# Side-chain changes in a minibinder against an HNH motif protein

The target was a protein from Pseudonocardiaceae that contains the HNH endonuclease signature motif, and the sequence used may represent only one of its domains.

Target sequence: MSQKTARALVYSRSAGVCERCGHQHATEWHHRKNRSQGGKWTAANGLHVCSQCHRWITEHPAKAATRGYVVRSWQSPLEVPVRLAWHGYVILDDIGGMTPALIDLGGAA

The site included the target's helical residues S12, R13, S14, W56, K63 and R67, the strand residues R83 and H87, and loop residues at A15, V17, R20 to H25, A85 and W86. The binder was a 72-residue minibinder with three helices.

Starting design: QSPEEVERVAKAFKRALKEEGVNVKIYSSKFFLLAAEVFIEMVKEGKKKDPDADPPSPMEVLAAAKEAAKKQ

Predicted complex (target, then binder):
Amino acid sequence: MSQKTARALVYSRSAGVCERCGHQHATEWHHRKNRSQGGKWTAANGLHVCSQCHRWITEHPAKAATRGYVVRSWQSPLEVPVRLAWHGYVILDDIGGMTPALIDLGGAA
Amino acid sequence: QSPEEVERVAKAFKRALKEEGVNVKIYSSKFFLLAAEVFIEMVKEGKKKDPDADPPSPMEVLAAAKEAAKKQ
């Protein structure tokens, strides 16, 4: 999947609203699994976030991982639930969709 | 909170309610603007207690917005 295609899917999914906070304008792409760990330009690996939330994710990797904003090297973005502000915990797919996750246990990691 | 932010949240909230199966046609545009302000206030209040608090769910916002509407 190209960077252009992945960005188009994720930006359409977010509708320009930060996927973490739910109220600020989304301005930045975040890789859930970073590129050094095999993360790709795919819709399930991308989040559309505001600058403040992107900084929060960077500064709090353990809390971010609990919420699925960070995906570990041995995990798949297709399998790790992520908390979206307006959708709760979801499983993301690579076509810009989401499915409710069965496990919404809150933030213990 | 800017008028742009309020409109953005109101649209996101309305979309989220539709996804929950709520009949959004029974609520006015004024209600969605009120609910957007309620959401933003709930986020601010949550952060005072826990700076890392997650935002409220759509159903929590709906309940709070209905209560706020009764006081107007």

Each candidate was built on the best design so far and compared with it. All structures and binding outcomes described here were predicted by computer, and none was measured.

## V6->I

Binder residue V6, in helix 1, made no steady contact with the target. With isoleucine in its place, the candidate was predicted to bind better and became the best design so far. I6 made no steady contact either, so the interface did not explain the gain. The larger side chain may have improved packing within the binder.

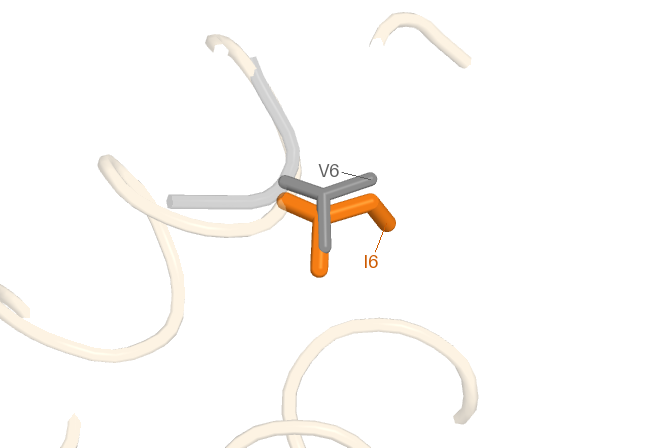
The V6->I change, with the old side chain in gray and the new in orange; target residues, blue in these close-ups, are too distant to appear here. In every panel, a dashed line is a polar contact in that particular model; only those that persist from model to model count as bonds in the text.

## E19->N + D54->E + P55->S

In binder helix 1, E19 hydrogen-bonded to target H87. In the loop before helix 3, D54 packed against target R67 and R83 and formed a salt bridge with R67, while P55 lay against A85 and hydrogen-bonded through its backbone to R83. Predicted affinity was lower after the three changes, and they were discarded.

N19 only grazed H87, E54 left R67 for a salt bridge with R83, and S55 traded the proline's contacts for a hydrogen bond to the backbone of target C21. Any of these shifts could have contributed.

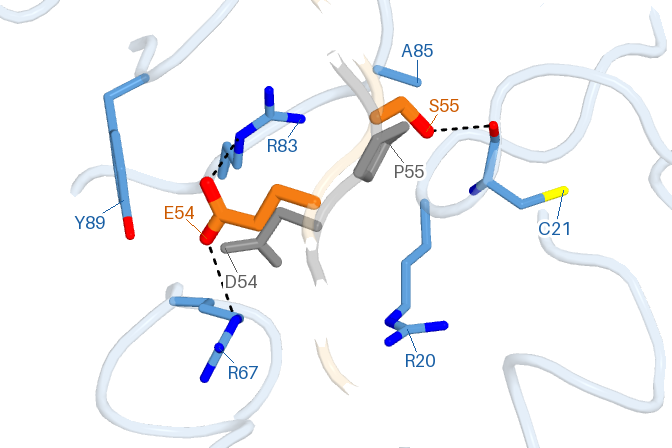
The D54->E and P55->S changes beside target R20, C21, R67, R83 and A85.

## P55->Q

This candidate changed only binder P55, the loop residue that contacted target A85 and R83. It was predicted to bind far worse, so proline stayed. Q55 kept the backbone bond to R83 but left A85, packing against target C21 and hydrogen-bonding to the backbone of R20. Proline restricts backbone motion, and the new polar contact probably could not repay the loss of that rigidity. The same reasoning could apply to the earlier serine.

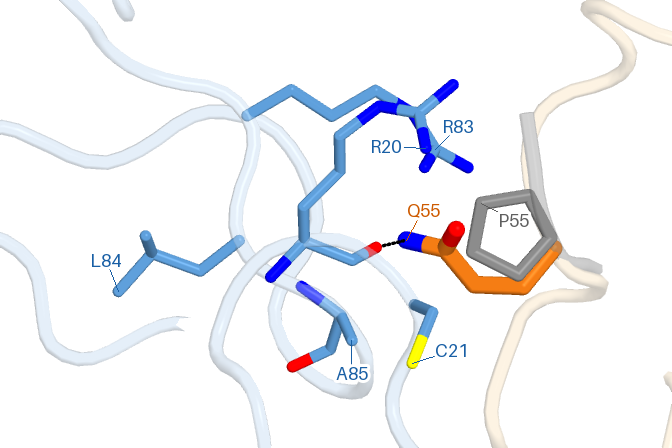
The P55->Q change near target R20, C21, R83 and A85.

## F13->H

F13, in binder helix 1, rested against target W86. Histidine raised the predicted affinity and was carried forward. H13 still packed against W86, and nearby binder R15 gained a hydrogen bond to the backbone of target S12. A smaller, more polar ring may have preserved the aromatic contact while letting the helix settle more closely onto the target.

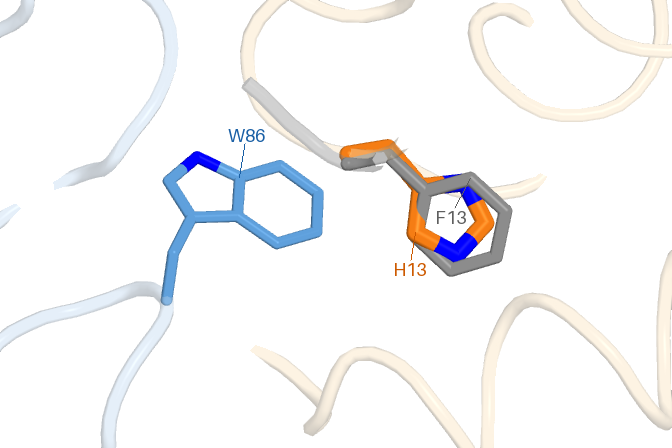
The F13->H change against target W86.

## D52->E

Binder loop residue D52 packed against target W56 and K63, hydrogen-bonded to W56, formed a salt bridge with K63 and bonded through its backbone to R67. The glutamate candidate was predicted to bind much worse and was set aside. E52 retained everything except the hydrogen bond to W56. Since the charge was unchanged, the likely cause was length: an extra methylene group can carry a carboxylate out of position for a directional bond.

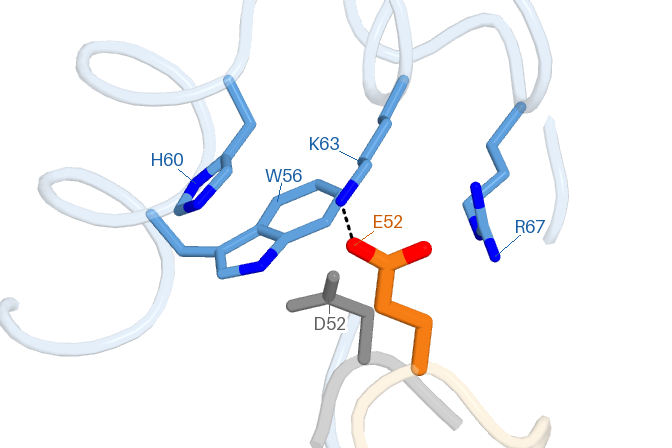
The D52->E change among target W56, H60, K63 and R67.

## N23->D

Binder N23, in the loop after helix 1, had no lasting contact with the target. Aspartate left predicted affinity about the same and was not adopted. D23 also stayed clear of the target, which suggested that its charge had no partner to attract or repel.

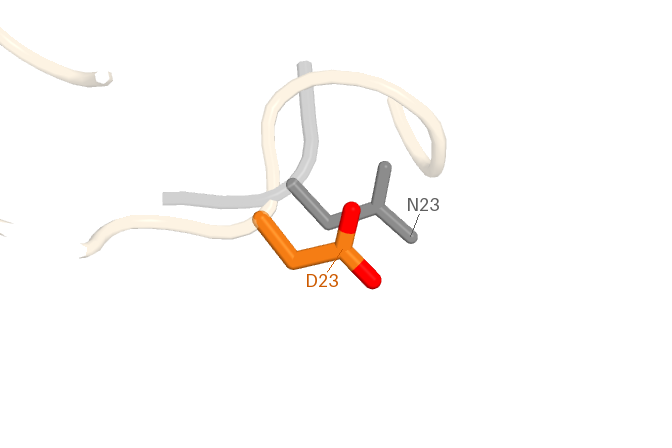
The N23->D change, with no target residue near enough to be drawn.

## I40->L

I40, in binder helix 2, only brushed target H23. The leucine candidate was predicted to bind better and became the best design so far. L40 packed against H23. Leucine has the same volume as isoleucine but branches farther from the backbone, which probably brought its methyl groups within reach of the ring. It is also generally more comfortable in a helix.

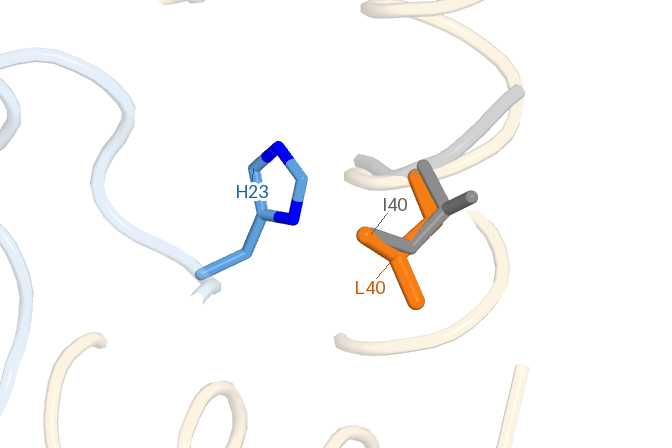
The I40->L change next to target H23.

## E20->A + S29->D + P58->D

Binder E20 in helix 1 and S29 in helix 2 had no steady target contacts, whereas P58 in helix 3 packed against target W86. Together the changes gave a higher predicted affinity, and all three were kept.

A20 and D29 remained out of contact. D58 preserved the packing and added a hydrogen bond between its backbone and that of W86. Elsewhere, binder R8 gained a hydrogen bond to target H25, binder R15 came to rest on target A15, and P55 moved from target A85 to C21. Binder E19 lost its bond to H87, and E5 its packing against H23. Proline lacks a backbone NH, so replacing it plausibly allowed the new bond to W86, although no candidate isolated that change.

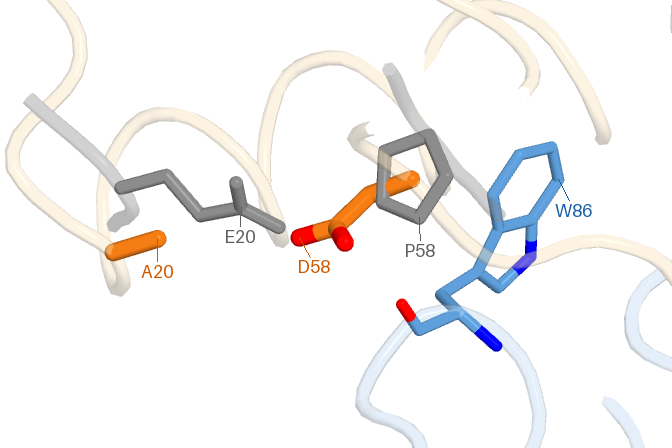
The P58->D and E20->A changes, shown with target W86.

## R15->L + F39->Y + D54->I

Binder R15, in helix 1, hydrogen-bonded to the backbone of target S12 and R13 and packed against A15. F39, in helix 2, lay against target G22, H23 and W86, and loop residue D54 contacted R67 and R83. This combination was predicted to bind far worse and was dropped.

L15 lost the hydrogen bonds and scarcely reached A15, while I54 kept its packing without the salt bridge to R67. Y39 retained the phenylalanine's contacts and added a bond to the backbone of target C21. Losing polar contacts was a plausible cause, but the three effects could not be separated.

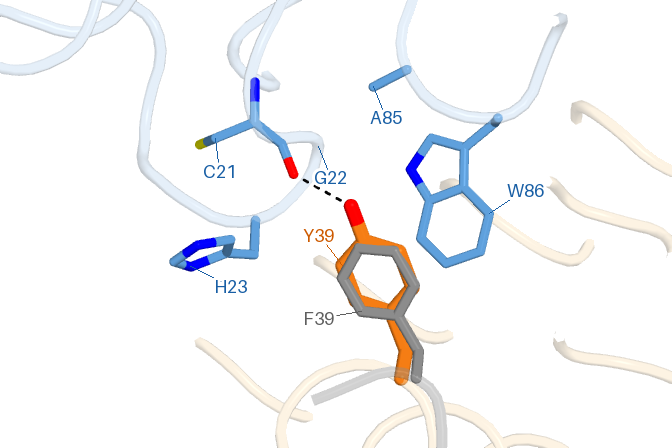
The F39->Y change among target C21, G22, H23 and W86.

## E4->P + A12->P + S57->K

In binder helix 1, E4 hydrogen-bonded to target H25 and A12 packed against V17 and W86. Binder loop residue S57 lay at the very edge of W86. Predicted affinity fell steeply, and none of the changes was retained.

P4 had no steady contact, P12 touched only V17, and K57 packed against target G88. Binder P55 regained target A85, but binder A16 lost W86, and R15 lost its contacts with target R13 and A15. Proline interrupts helical hydrogen bonding, so distortion of helix 1 was a likely, though unisolated, explanation.

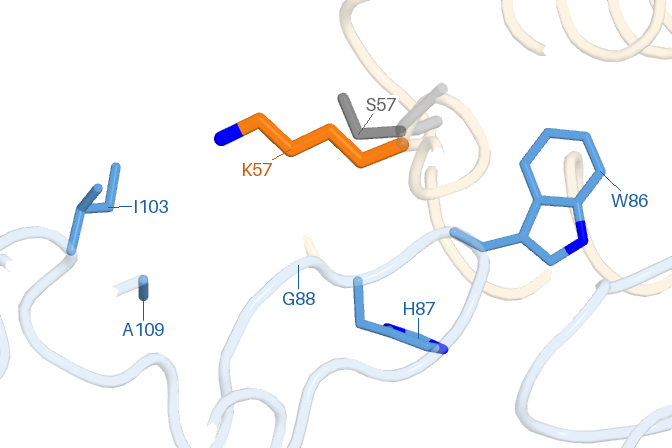
The S57->K change near target W86, H87 and G88.

## K49->D

K49, in binder helix 2, did not steadily touch the target. The aspartate candidate was predicted to bind about as well, and lysine was left in place. D49 likewise made no steady contact, which probably explained why a full reversal of charge was tolerated.

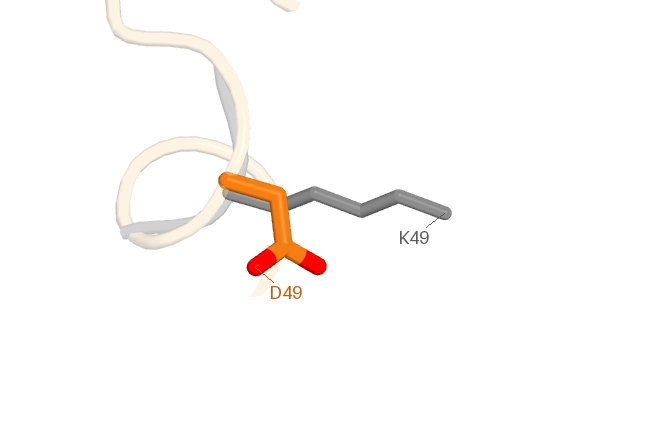
The K49->D change, with no target residue close enough to appear.

## V9->Q

Binder V9, in helix 1, packed against both H23 and W86 of the target. Glutamine gave a much lower predicted affinity and was rejected. Q9 touched only H23. Binder R8 also lost its hydrogen bonds to target H23 and H25, and binder A16 shifted from W86 to H87. A longer, polar side chain apparently fitted poorly by the two rings and disturbed the seating of the helix.

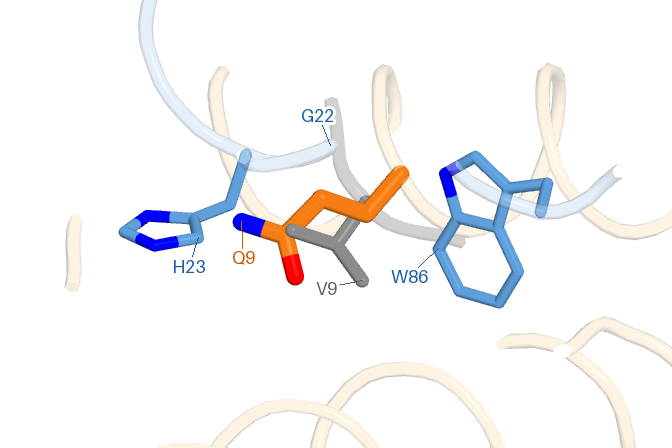
The V9->Q change beside target G22, H23 and W86.

## M59->L

Binder M59, in helix 3, formed no persistent contact with the target. Predicted affinity was essentially unchanged with leucine, and methionine remained. L59 formed none either, consistent with a conservative hydrophobic exchange outside the binding surface.

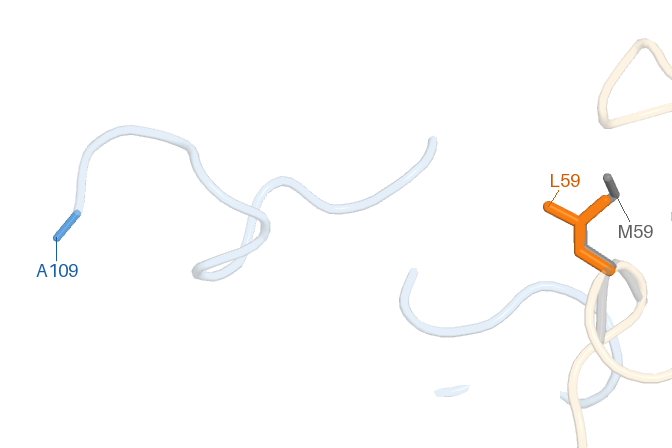
The M59->L change, shown with target A109.

## V9->I + A16->E + D54->F

In binder helix 1, V9 packed against target H23 and W86, and A16 against W86. Loop residue D54 lay against R67 and R83, pairing its charge with R67. The candidate was predicted to bind far worse and was discarded.

It could not be placed on the target with confidence, so no new contacts could be assigned. All three changes enlarged interface side chains, and one put a charge beside W86. Crowding was therefore plausible, but no single change could be blamed.

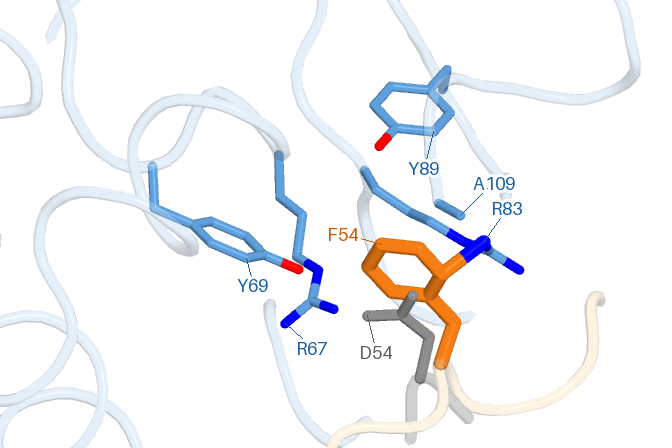
The D54->F change near target R67, Y69, R83 and Y89.

## D58->N

Binder D58, in helix 3, packed against target W86 and shared a backbone hydrogen bond with it. With asparagine the design was predicted to bind similarly, and aspartate was retained. N58 preserved both interactions, suggesting that the backbone bond and packing mattered more here than the negative charge.

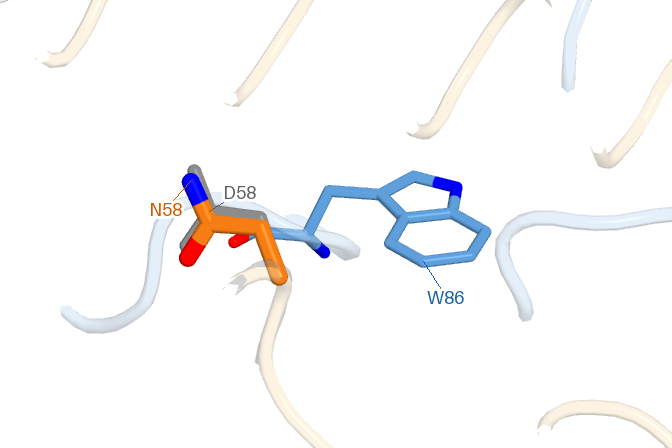
The D58->N change against target W86.

## E5->D

E5, near the start of binder helix 1, hydrogen-bonded to target H23. Shortening it to aspartate made little difference to predicted affinity, and the change was not carried forward. D5 had no steady target contact. The lost bond probably contributed little, as is common where water competes for exposed polar groups.

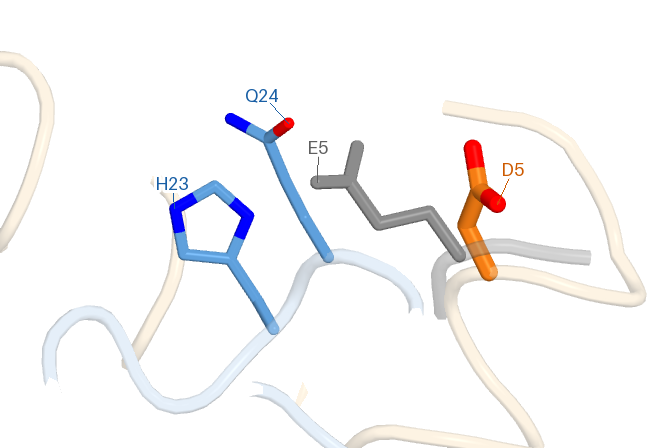
The E5->D change near target H23 and Q24.

## F39->L

F39, in binder helix 2, spanned target G22, H23 and W86. The leucine candidate was predicted to bind much worse, so phenylalanine stayed. L39 reached only W86, and binder R8 lost its hydrogen bond to target H25. Hydrophobicity alone appeared insufficient: a broad, flat ring could cover a surface that the smaller side chain could not.

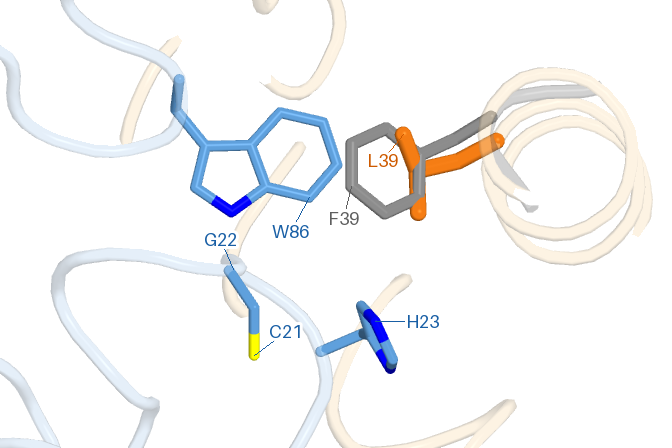
The F39->L change among target C21, G22, H23 and W86.

## D54->N

Binder loop residue D54 packed against target R67 and R83, with a salt bridge to R67. Predicted affinity stayed roughly level with asparagine, which was not adopted. N54 kept the packing and replaced the salt bridge with a hydrogen bond, while binder P55 regained contact with target A85. The charge thus seemed dispensable when a polar group of similar size remained.

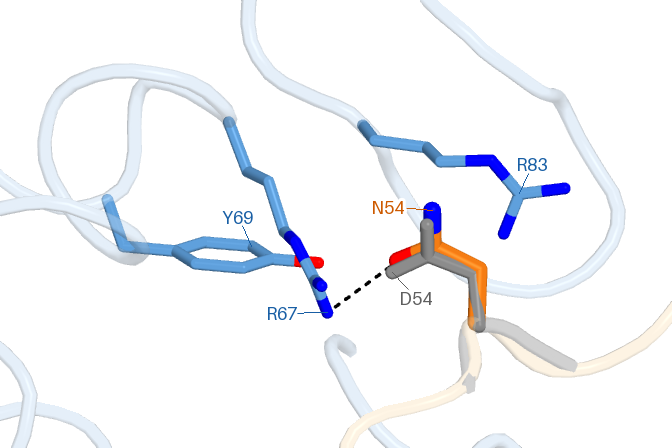
The D54->N change beside target R67, Y69 and R83.

## F39->I

Here isoleucine replaced the ring of binder F39, which lay against target G22, H23 and W86. Predicted affinity was far lower, and the best design so far was unchanged. No reliable bound arrangement emerged, leaving the new contacts unknown. Like leucine, isoleucine lacks a ring and was probably unable to cover this patch.

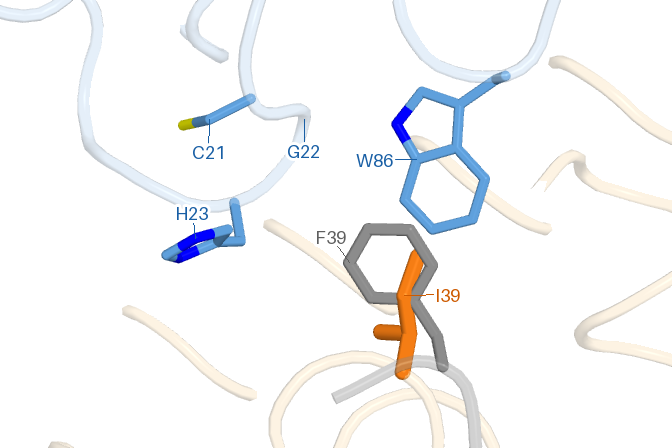
The F39->I change, shown with target C21, G22, H23 and W86.

## The final design

The best design overall carried V6->I + F13->H + E20->A + S29->D + I40->L + P58->D. It was predicted to bind far better than the starting design, and its interface was modelled with confidence.

Final design: QSPEEIERVAKAHKRALKEAGVNVKIYSDKFFLLAAEVFLEMVKEGKKKDPDADPPSDMEVLAAAKEAAKKQ

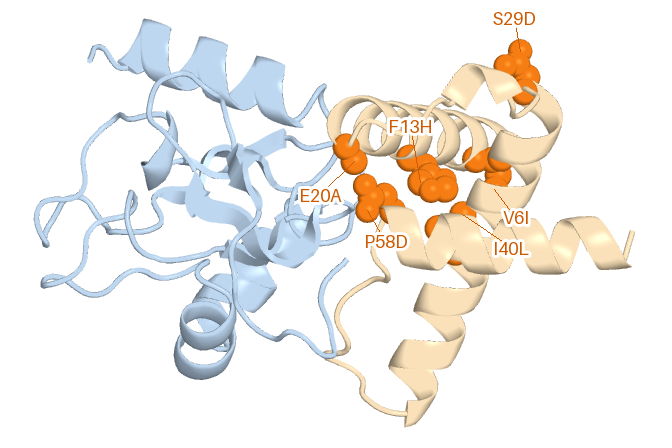
The final complex, with the target in pale blue, the binder in pale orange and the side chains that differ from the start as orange spheres.

## What the target wants from a binder

The predictions favored close packing around target W86 and H23. Binder V9 and F39 touched both, A12, H13, A16, D58 and V61 lay against W86, and L40 packed against H23. The preferred side chains were a compact hydrophobic one at binder position 9, phenylalanine at 39, histidine over phenylalanine at 13 and leucine over isoleucine at 40. At 58, aspartate and asparagine both supported the backbone bond to W86.

Polar contacts flanked this center. Binder R8 and R15 hydrogen-bonded to the target backbone, although neither was changed alone. Facing target W56, K63, R67 and R83, the binder loop fared best with aspartate at 52, aspartate or asparagine at 54 and proline at 55. Binder positions 5, 23, 49 and 59 tolerated the changes tried.

The predictions argued against glutamine at binder position 9 or 55, leucine or isoleucine at 39, and even the modest lengthening of D52 to glutamate. Prolines in helix 1, loss of R15, added bulk at 16 and large hydrophobic side chains at 54 also warranted caution, though that evidence came only from combined changes.